# Designing an antibody Fv against an OsmC family protein

The target is an OsmC family protein from a Candidatus Bathyarchaeota archaeon: MSVVVTRLEGMKFKAEADGLEVVSGRVREDAPLEGMTPGRLLTASLGLCTAMTIAGYCEKRGVRADGLKVVVAAKTDKAVGRAVAFDVEINMGRPLTEEERKVVLEAAQSCYVGKTLLGSPSITHRLVENS

The starting Fv, numbered sequentially along each chain, is: VH: DVQLQESGPSLVKPSQTLSLTCSVTGDSISRGLWSWIRKFPGNRLEYMGYVIGTGLSSYNPSLKSRISITRDTSKNQYYLDLNSVTTEDTATYYCANSSTGYWGQGTLVTVSA VL: DIVLTQSPATLSVTPGNSVSLSCRASQSVEVVLHWYQQKSHESPRLLIKFANLLMSGIPSRFSGSGSGTDFTLSINSVETEDFGMYFCQQDESSIGTFGGGTKLEIK

A model of the two together, with the target as the first chain:
Amino acid sequence: MSVVVTRLEGMKFKAEADGLEVVSGRVREDAPLEGMTPGRLLTASLGLCTAMTIAGYCEKRGVRADGLKVVVAAKTDKAVGRAVAFDVEINMGRPLTEEERKVVLEAAQSCYVGKTLLGSPSITHRLVENS
Amino acid sequence: DVQLQESGPSLVKPSQTLSLTCSVTGDSISRGLWSWIRKFPGNRLEYMGYVIGTGLSSYNPSLKSRISITRDTSKNQYYLDLNSVTTEDTATYYCANSSTGYWGQGTLVTVSA
Amino acid sequence: DIVLTQSPATLSVTPGNSVSLSCRASQSVEVVLHWYQQKSHESPRLLIKFANLLMSGIPSRFSGSGSGTDFTLSINSVETEDFGMYFCQQDESSIGTFGGGTKLEIK
């Protein structure tokens, strides 16, 4: 899967894939944000992946999930300049049985974004210059 | 269920180092964020700092270079060292994981000559 | 540092009445604000996480609201086991901070 990112104006950018897009940033420091910042999008990606995986597992296992809400907070350490922890809270809007709790936690722990963050993937940068 | 248990001395002399251990059961400390928090006489709570499962630590600036928080994943324990204590460091010390809401029972440490 | 101001410092209530406890932050903590109860000789007990998410096992008479700088813990129909200290905590900053507490006591 791939995404193409292009600058729109100032610090406002667009990410595109498969005819879909996300806008991120703002045109000036004193302007309102027109889309979530990259760090917020990373946090949102974890939350969305967690919620969608839970919903899929719950549907397959017959667990009612219409009250599902996920809150994610990233703990940033300014000295290292990155998030050092994510706190993910899953609320089903009702008490769960022990079996239902296991389904939800299994789903949360199996989500693609969470596994990717924990897996320490490699990142390589290449600069291409036209001549 | 996750359980945290503080252990260490209840009495420390001024200028010494206060050393506490938190033993964690029911979860691995190799992941997550593991904290030390203290409660002074008069019900004031102070967040002292944390260590994450990879070993990175962060500290309350008010404690400056007096504090060290470390961990040993093989023992599933993490530690507080507070150097050069004074009577103002007398408090109940808690280890805690804020994500889960689990706290230890707390240990009172008195700093007295 | 983000300063949390809790008010009132002491709240006297007759069991059965409802109360609200206030926590105000010196700058926005978004929704990363938690509420704890601490009874005498006990560890703090997490009641509410992320401003309004009631923790498992906490009675439904407890609720939380707010975002940004102004937060409220509400107890509908106070029961005798609810008396004790209540603390708010923000964990949005690198090192979180606690409010000074509200003592809930019998009138």

Every structure and outcome here reflects a computer prediction of the interface, and none comes from an experiment.

## CDR-L1 and CDR-H2

What does VL Glu30Asp, in CDR-L1, do to the starting design?

Result: Predicted binding is weaker, so Glu30 stays. Both acids form a salt bridge with Arg40 on a target helix. Aspartate is one carbon shorter and may reach the arginine less comfortably.

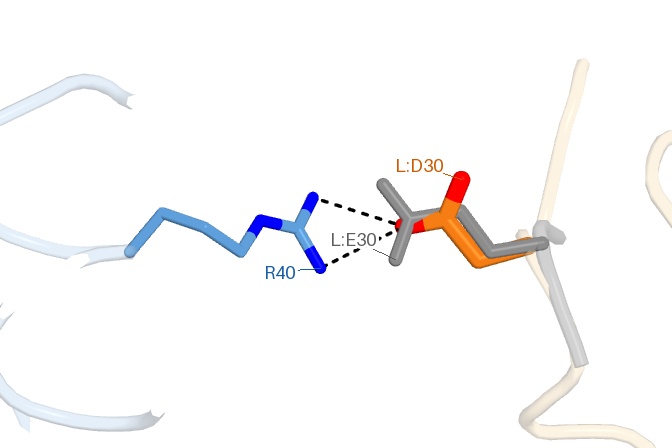
VL Glu30Asp beside target Arg40, with the old side chain gray, the new one orange and target residues blue. Only one of the repeated predictions is pictured each time, with dashes for its possible hydrogen bonds; the text follows the consensus of the predictions, so the two can differ.

How does VH Leu56Tyr fare in CDR-H2?

Result: Predicted binding is essentially unchanged, and Leu56 remains. Tyrosine keeps leucine's contacts with target Val80 and Val84, and also touches and hydrogen-bonds to target Asp77. That bond may only repay the cost of displacing water from two polar groups.

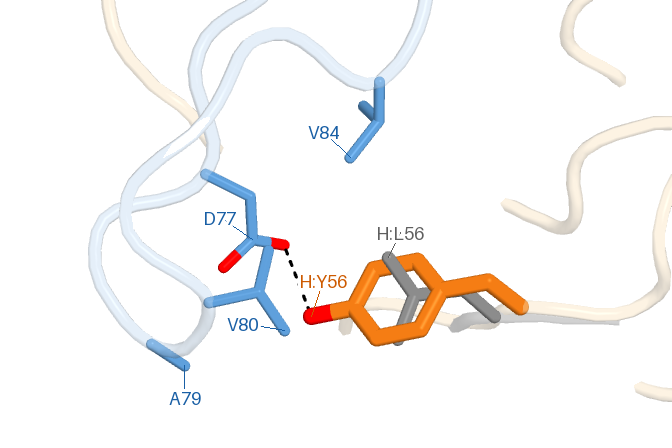
VH Leu56Tyr with target Asp77, Ala79, Val80 and Val84.

What happens with VL Val32Phe in CDR-L1?

Result: The design falls far behind in the prediction and is dropped. Valine only grazes target Ala73, and with phenylalanine the complex cannot be modelled reliably. The ring may be too bulky, though there are no dependable contacts to confirm this.

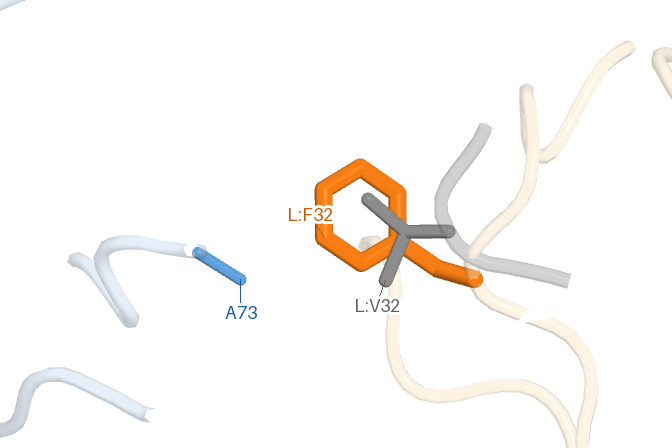
VL Val32Phe near target Ala73.

## CDR-L2 and the target's strands

What follows from putting a charge in CDR-L2 with VL Leu53Asp?

Result: Predicted binding holds level, so leucine stays. Leucine lies against target Val71 and Glu89. Aspartate gives up Val71 and bridges to target Lys69, but sits against the like charge of Glu89. Elsewhere, VL Lys49 loses its bridge to Glu89, while VH Tyr50 meets target Lys75. These gains and losses plausibly cancel.

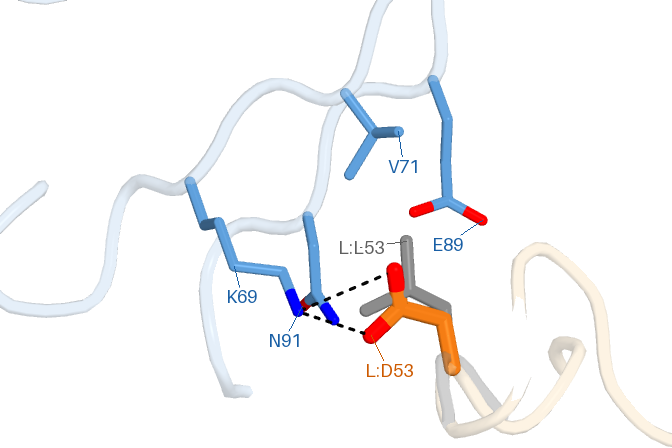
VL Leu53Asp with target Lys69, Val71, Glu89 and Asn91.

And a ring in the same place, VL Leu53Phe?

Result: The prediction again shows a tie, and Leu53 is retained. Phenylalanine covers target Lys69 and Asn91 as well as Val71 and Glu89, and VH Arg31 comes against target Leu118. This position appears tolerant, with little reward for covering more of its largely polar surroundings.

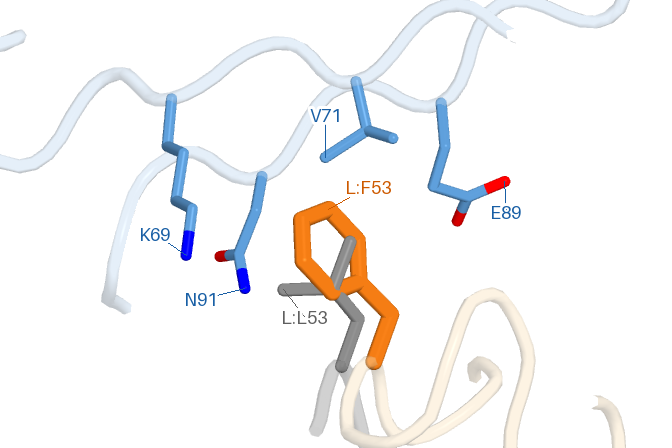
VL Leu53Phe with target Lys69, Val71, Glu89 and Asn91.

## Around target Lys75

What is the effect of VL Glu92Tyr in CDR-L3?

Result: It is predicted to boost binding and becomes the running best. Neither residue touches the target consistently. VH Tyr50 gains contact with target Lys75, while VL Ser94 loses a hydrogen bond to the backbone of target Thr76. These shifts do not clearly explain the gain, since the Tyr50 contact also appears with VL Leu53Asp.

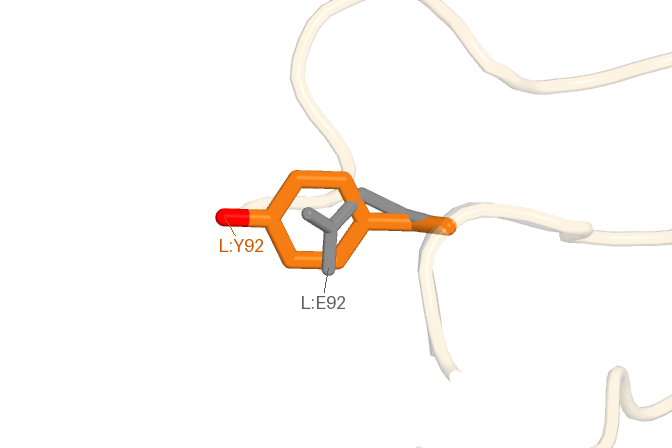
VL Glu92Tyr, with no target residue close enough to be drawn.

With VL Tyr92 in place, how does VH Tyr50Leu in CDR-H2 compare?

Result: Predicted binding is reduced, so Tyr50 stays. Tyrosine touches both target Lys75 and Val84, whereas leucine reaches only Lys75. The longer, flat ring seems better able to span the lysine's carbon chain and the valine.

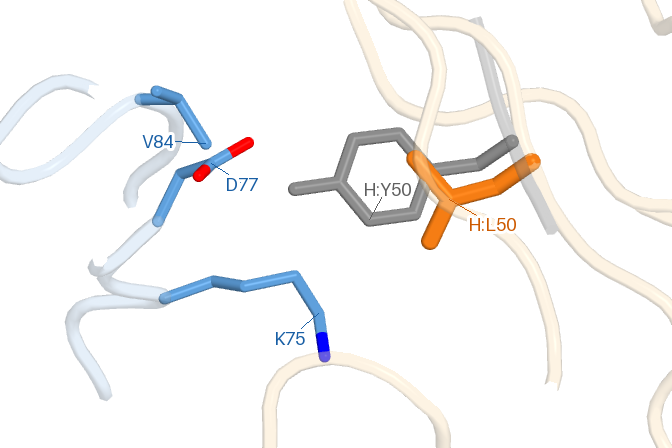
VH Tyr50Leu with target Lys75, Asp77 and Val84.

Back in CDR-L3, what does VL Ser94Asn change?

Result: Predicted binding is stronger, and Asn94 joins Tyr92 in the running best. The backbone hydrogen bond to target Lys75 persists, and asparagine adds contact with target Thr76 and Asp77. Its larger amide probably fits this polar stretch more fully than serine does.

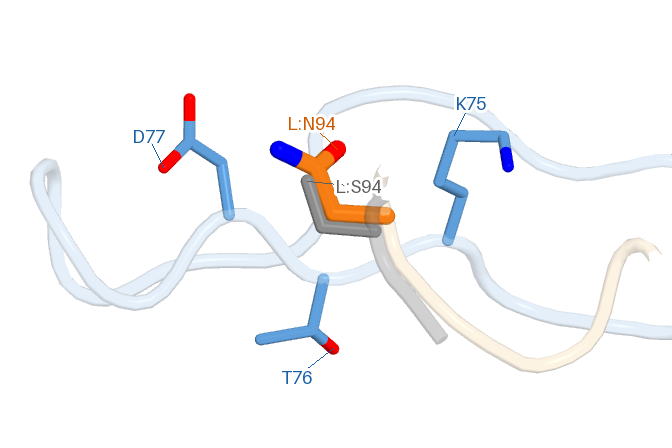
VL Ser94Asn with target Lys75, Thr76 and Asp77.

## Across the target's strands and a nearby helix

What comes of VL Asn52Asp in CDR-L2?

Result: There is no clear change in predicted binding, and Asn52 is kept. Asparagine has no lasting target contact, while aspartate forms a salt bridge with target Lys69. As with VL Asp53, pairing with this lysine brings no net benefit, perhaps because water competes for the charges.

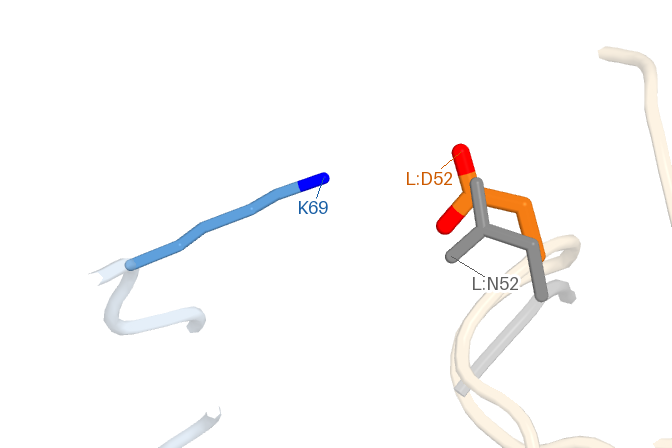
VL Asn52Asp beside target Lys69.

How does VH Ser99Gln perform in CDR-H3?

Result: The two designs come out even in the prediction, so serine stays. Serine just brushes target Asp87, and the longer glutamine rests against it. Closer contact without a hydrogen bond or an opposite charge may offer an aspartate little.

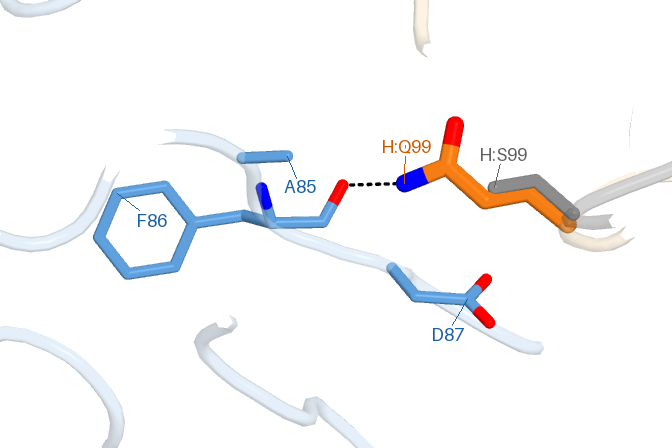
VH Ser99Gln with target Ala85, Phe86 and Asp87.

What about VL Met55Arg in CDR-L2?

Result: This replacement comes out ahead in the prediction and enters the running best. Methionine makes only marginal contact with target Glu89, whereas arginine forms a salt bridge with it. A long, positive side chain likely suits the acidic patch that VL Lys49 already engages.

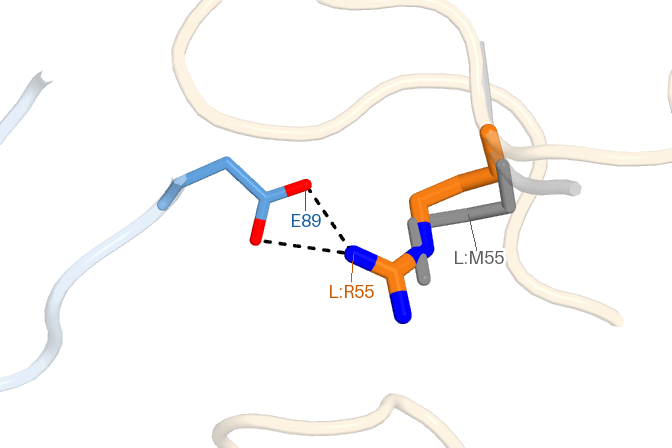
VL Met55Arg beside target Glu89.

In the same loop, where does VL Phe50Gln lead?

Result: It is predicted to diminish binding, and Phe50 remains. The ring lies across target Val71, Ala73, Asp87 and Glu89, while glutamine keeps only Val71. A flexible, polar side chain seems a poor substitute for a broad, nonpolar face on these strands.

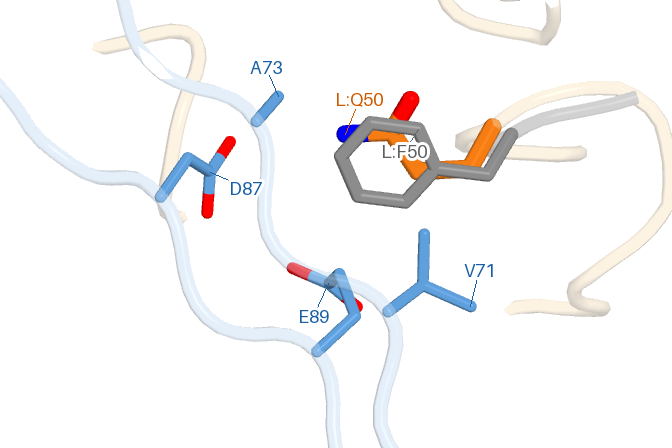
VL Phe50Gln with target Val71, Ala73, Asp87 and Glu89.

What does VH Arg31Met do in CDR-H1?

Result: Predicted binding is about the same, so arginine stays. Arginine skims Leu118 on a target helix, and methionine settles against it. The nonpolar pairing makes chemical sense but may be too peripheral to matter.

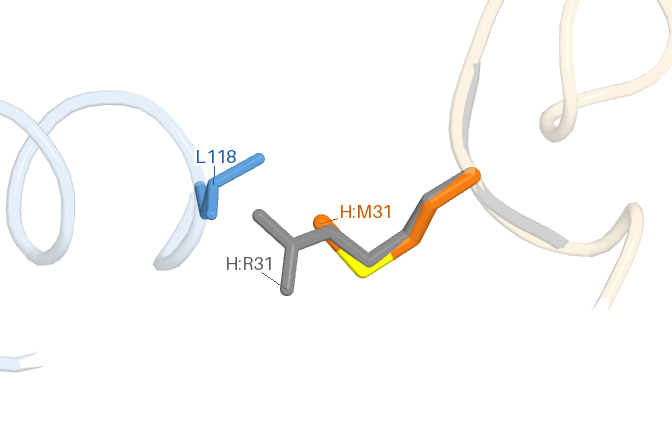
VH Arg31Met beside target Leu118.

How does exchanging one base for another, VL Arg55Lys, turn out?

Result: Predicted binding is effectively unchanged, and Arg55 is retained. Lysine preserves the salt bridge with target Glu89, although VH Tyr50 loses touch with target Val84. This suggests that the positive charge at VL position 55 matters more than its exact shape.

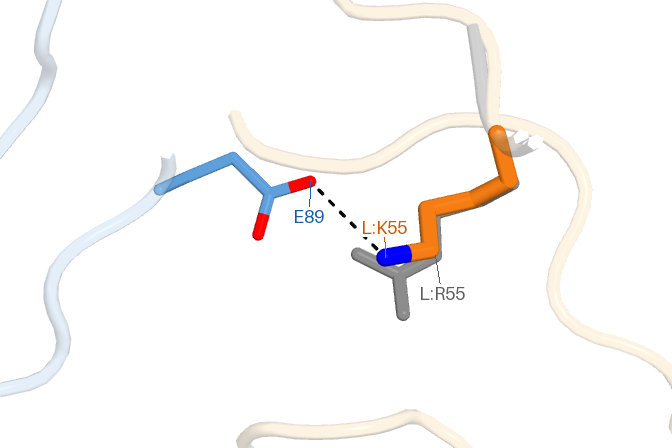
VL Arg55Lys beside target Glu89.

What happens when VL Asn94Gly removes a CDR-L3 side chain?

Result: Predicted binding is much weaker, so Asn94 stays. Glycine keeps the backbone hydrogen bond to target Lys75 but loses contact with target Asp77. VL Ser93 also loses its backbone bond to Lys75, and VL Leu53 parts from target Asn91. Glycine's flexibility may loosen a loop that serine and asparagine both hold in shape.

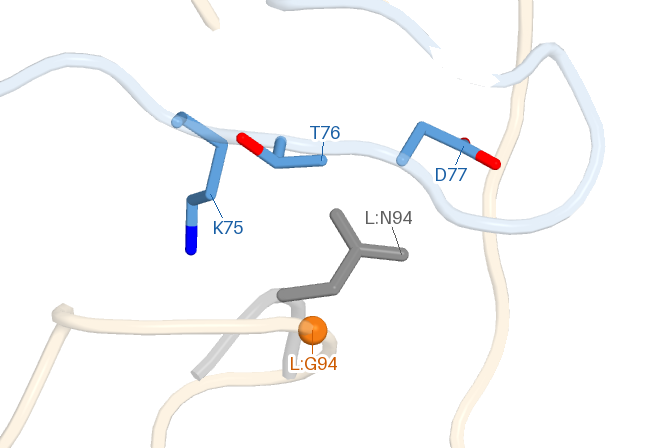
VL Asn94Gly with target Lys75, Thr76 and Asp77.

## The whole interface

The best design carries VL Glu92Tyr + Ser94Asn + Met55Arg. Its interface is modelled with confidence, and its predicted binding is far stronger than that of the start.

Its sequence is: VH: DVQLQESGPSLVKPSQTLSLTCSVTGDSISRGLWSWIRKFPGNRLEYMGYVIGTGLSSYNPSLKSRISITRDTSKNQYYLDLNSVTTEDTATYYCANSSTGYWGQGTLVTVSA VL: DIVLTQSPATLSVTPGNSVSLSCRASQSVEVVLHWYQQKSHESPRLLIKFANLLRSGIPSRFSGSGSGTDFTLSINSVETEDFGMYFCQQDYSNIGTFGGGTKLEIK

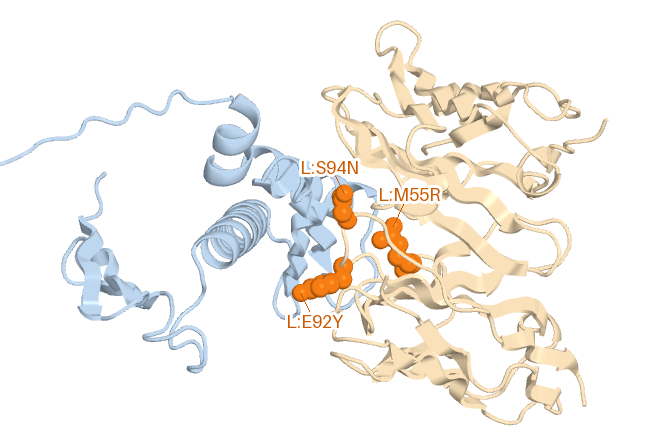
The final complex, with the target pale blue, the binder pale orange and side chains that differ from the start as orange spheres.

Around target Lys75, the predictions favor a salt bridge from VL Asp91, backbone hydrogen bonds from VL Ser93 and Asn94, and cover from VH Leu33 and Tyr50. Asn94 also reaches target Asp77, while Tyr50 and VH Leu56 meet target Val84. VL position 92 prefers tyrosine to glutamate, for reasons that remain unclear.

At target Asp87 and Glu89, they favor positive partners: framework VL Lys49 for both, and arginine or lysine at VL position 55 for Glu89. The ring of VL Phe50 links this patch to target Val71 and Ala73, and target Arg40 is better served by glutamate than aspartate at VL position 30.

Extra contacts from VH positions 31, 56 and 99 or VL positions 52 and 53 bring no clear predicted gain. The changes to avoid are trading VH Tyr50 for leucine or VL Phe50 for glutamine and, above all, placing phenylalanine at VL position 32 or glycine at VL position 94.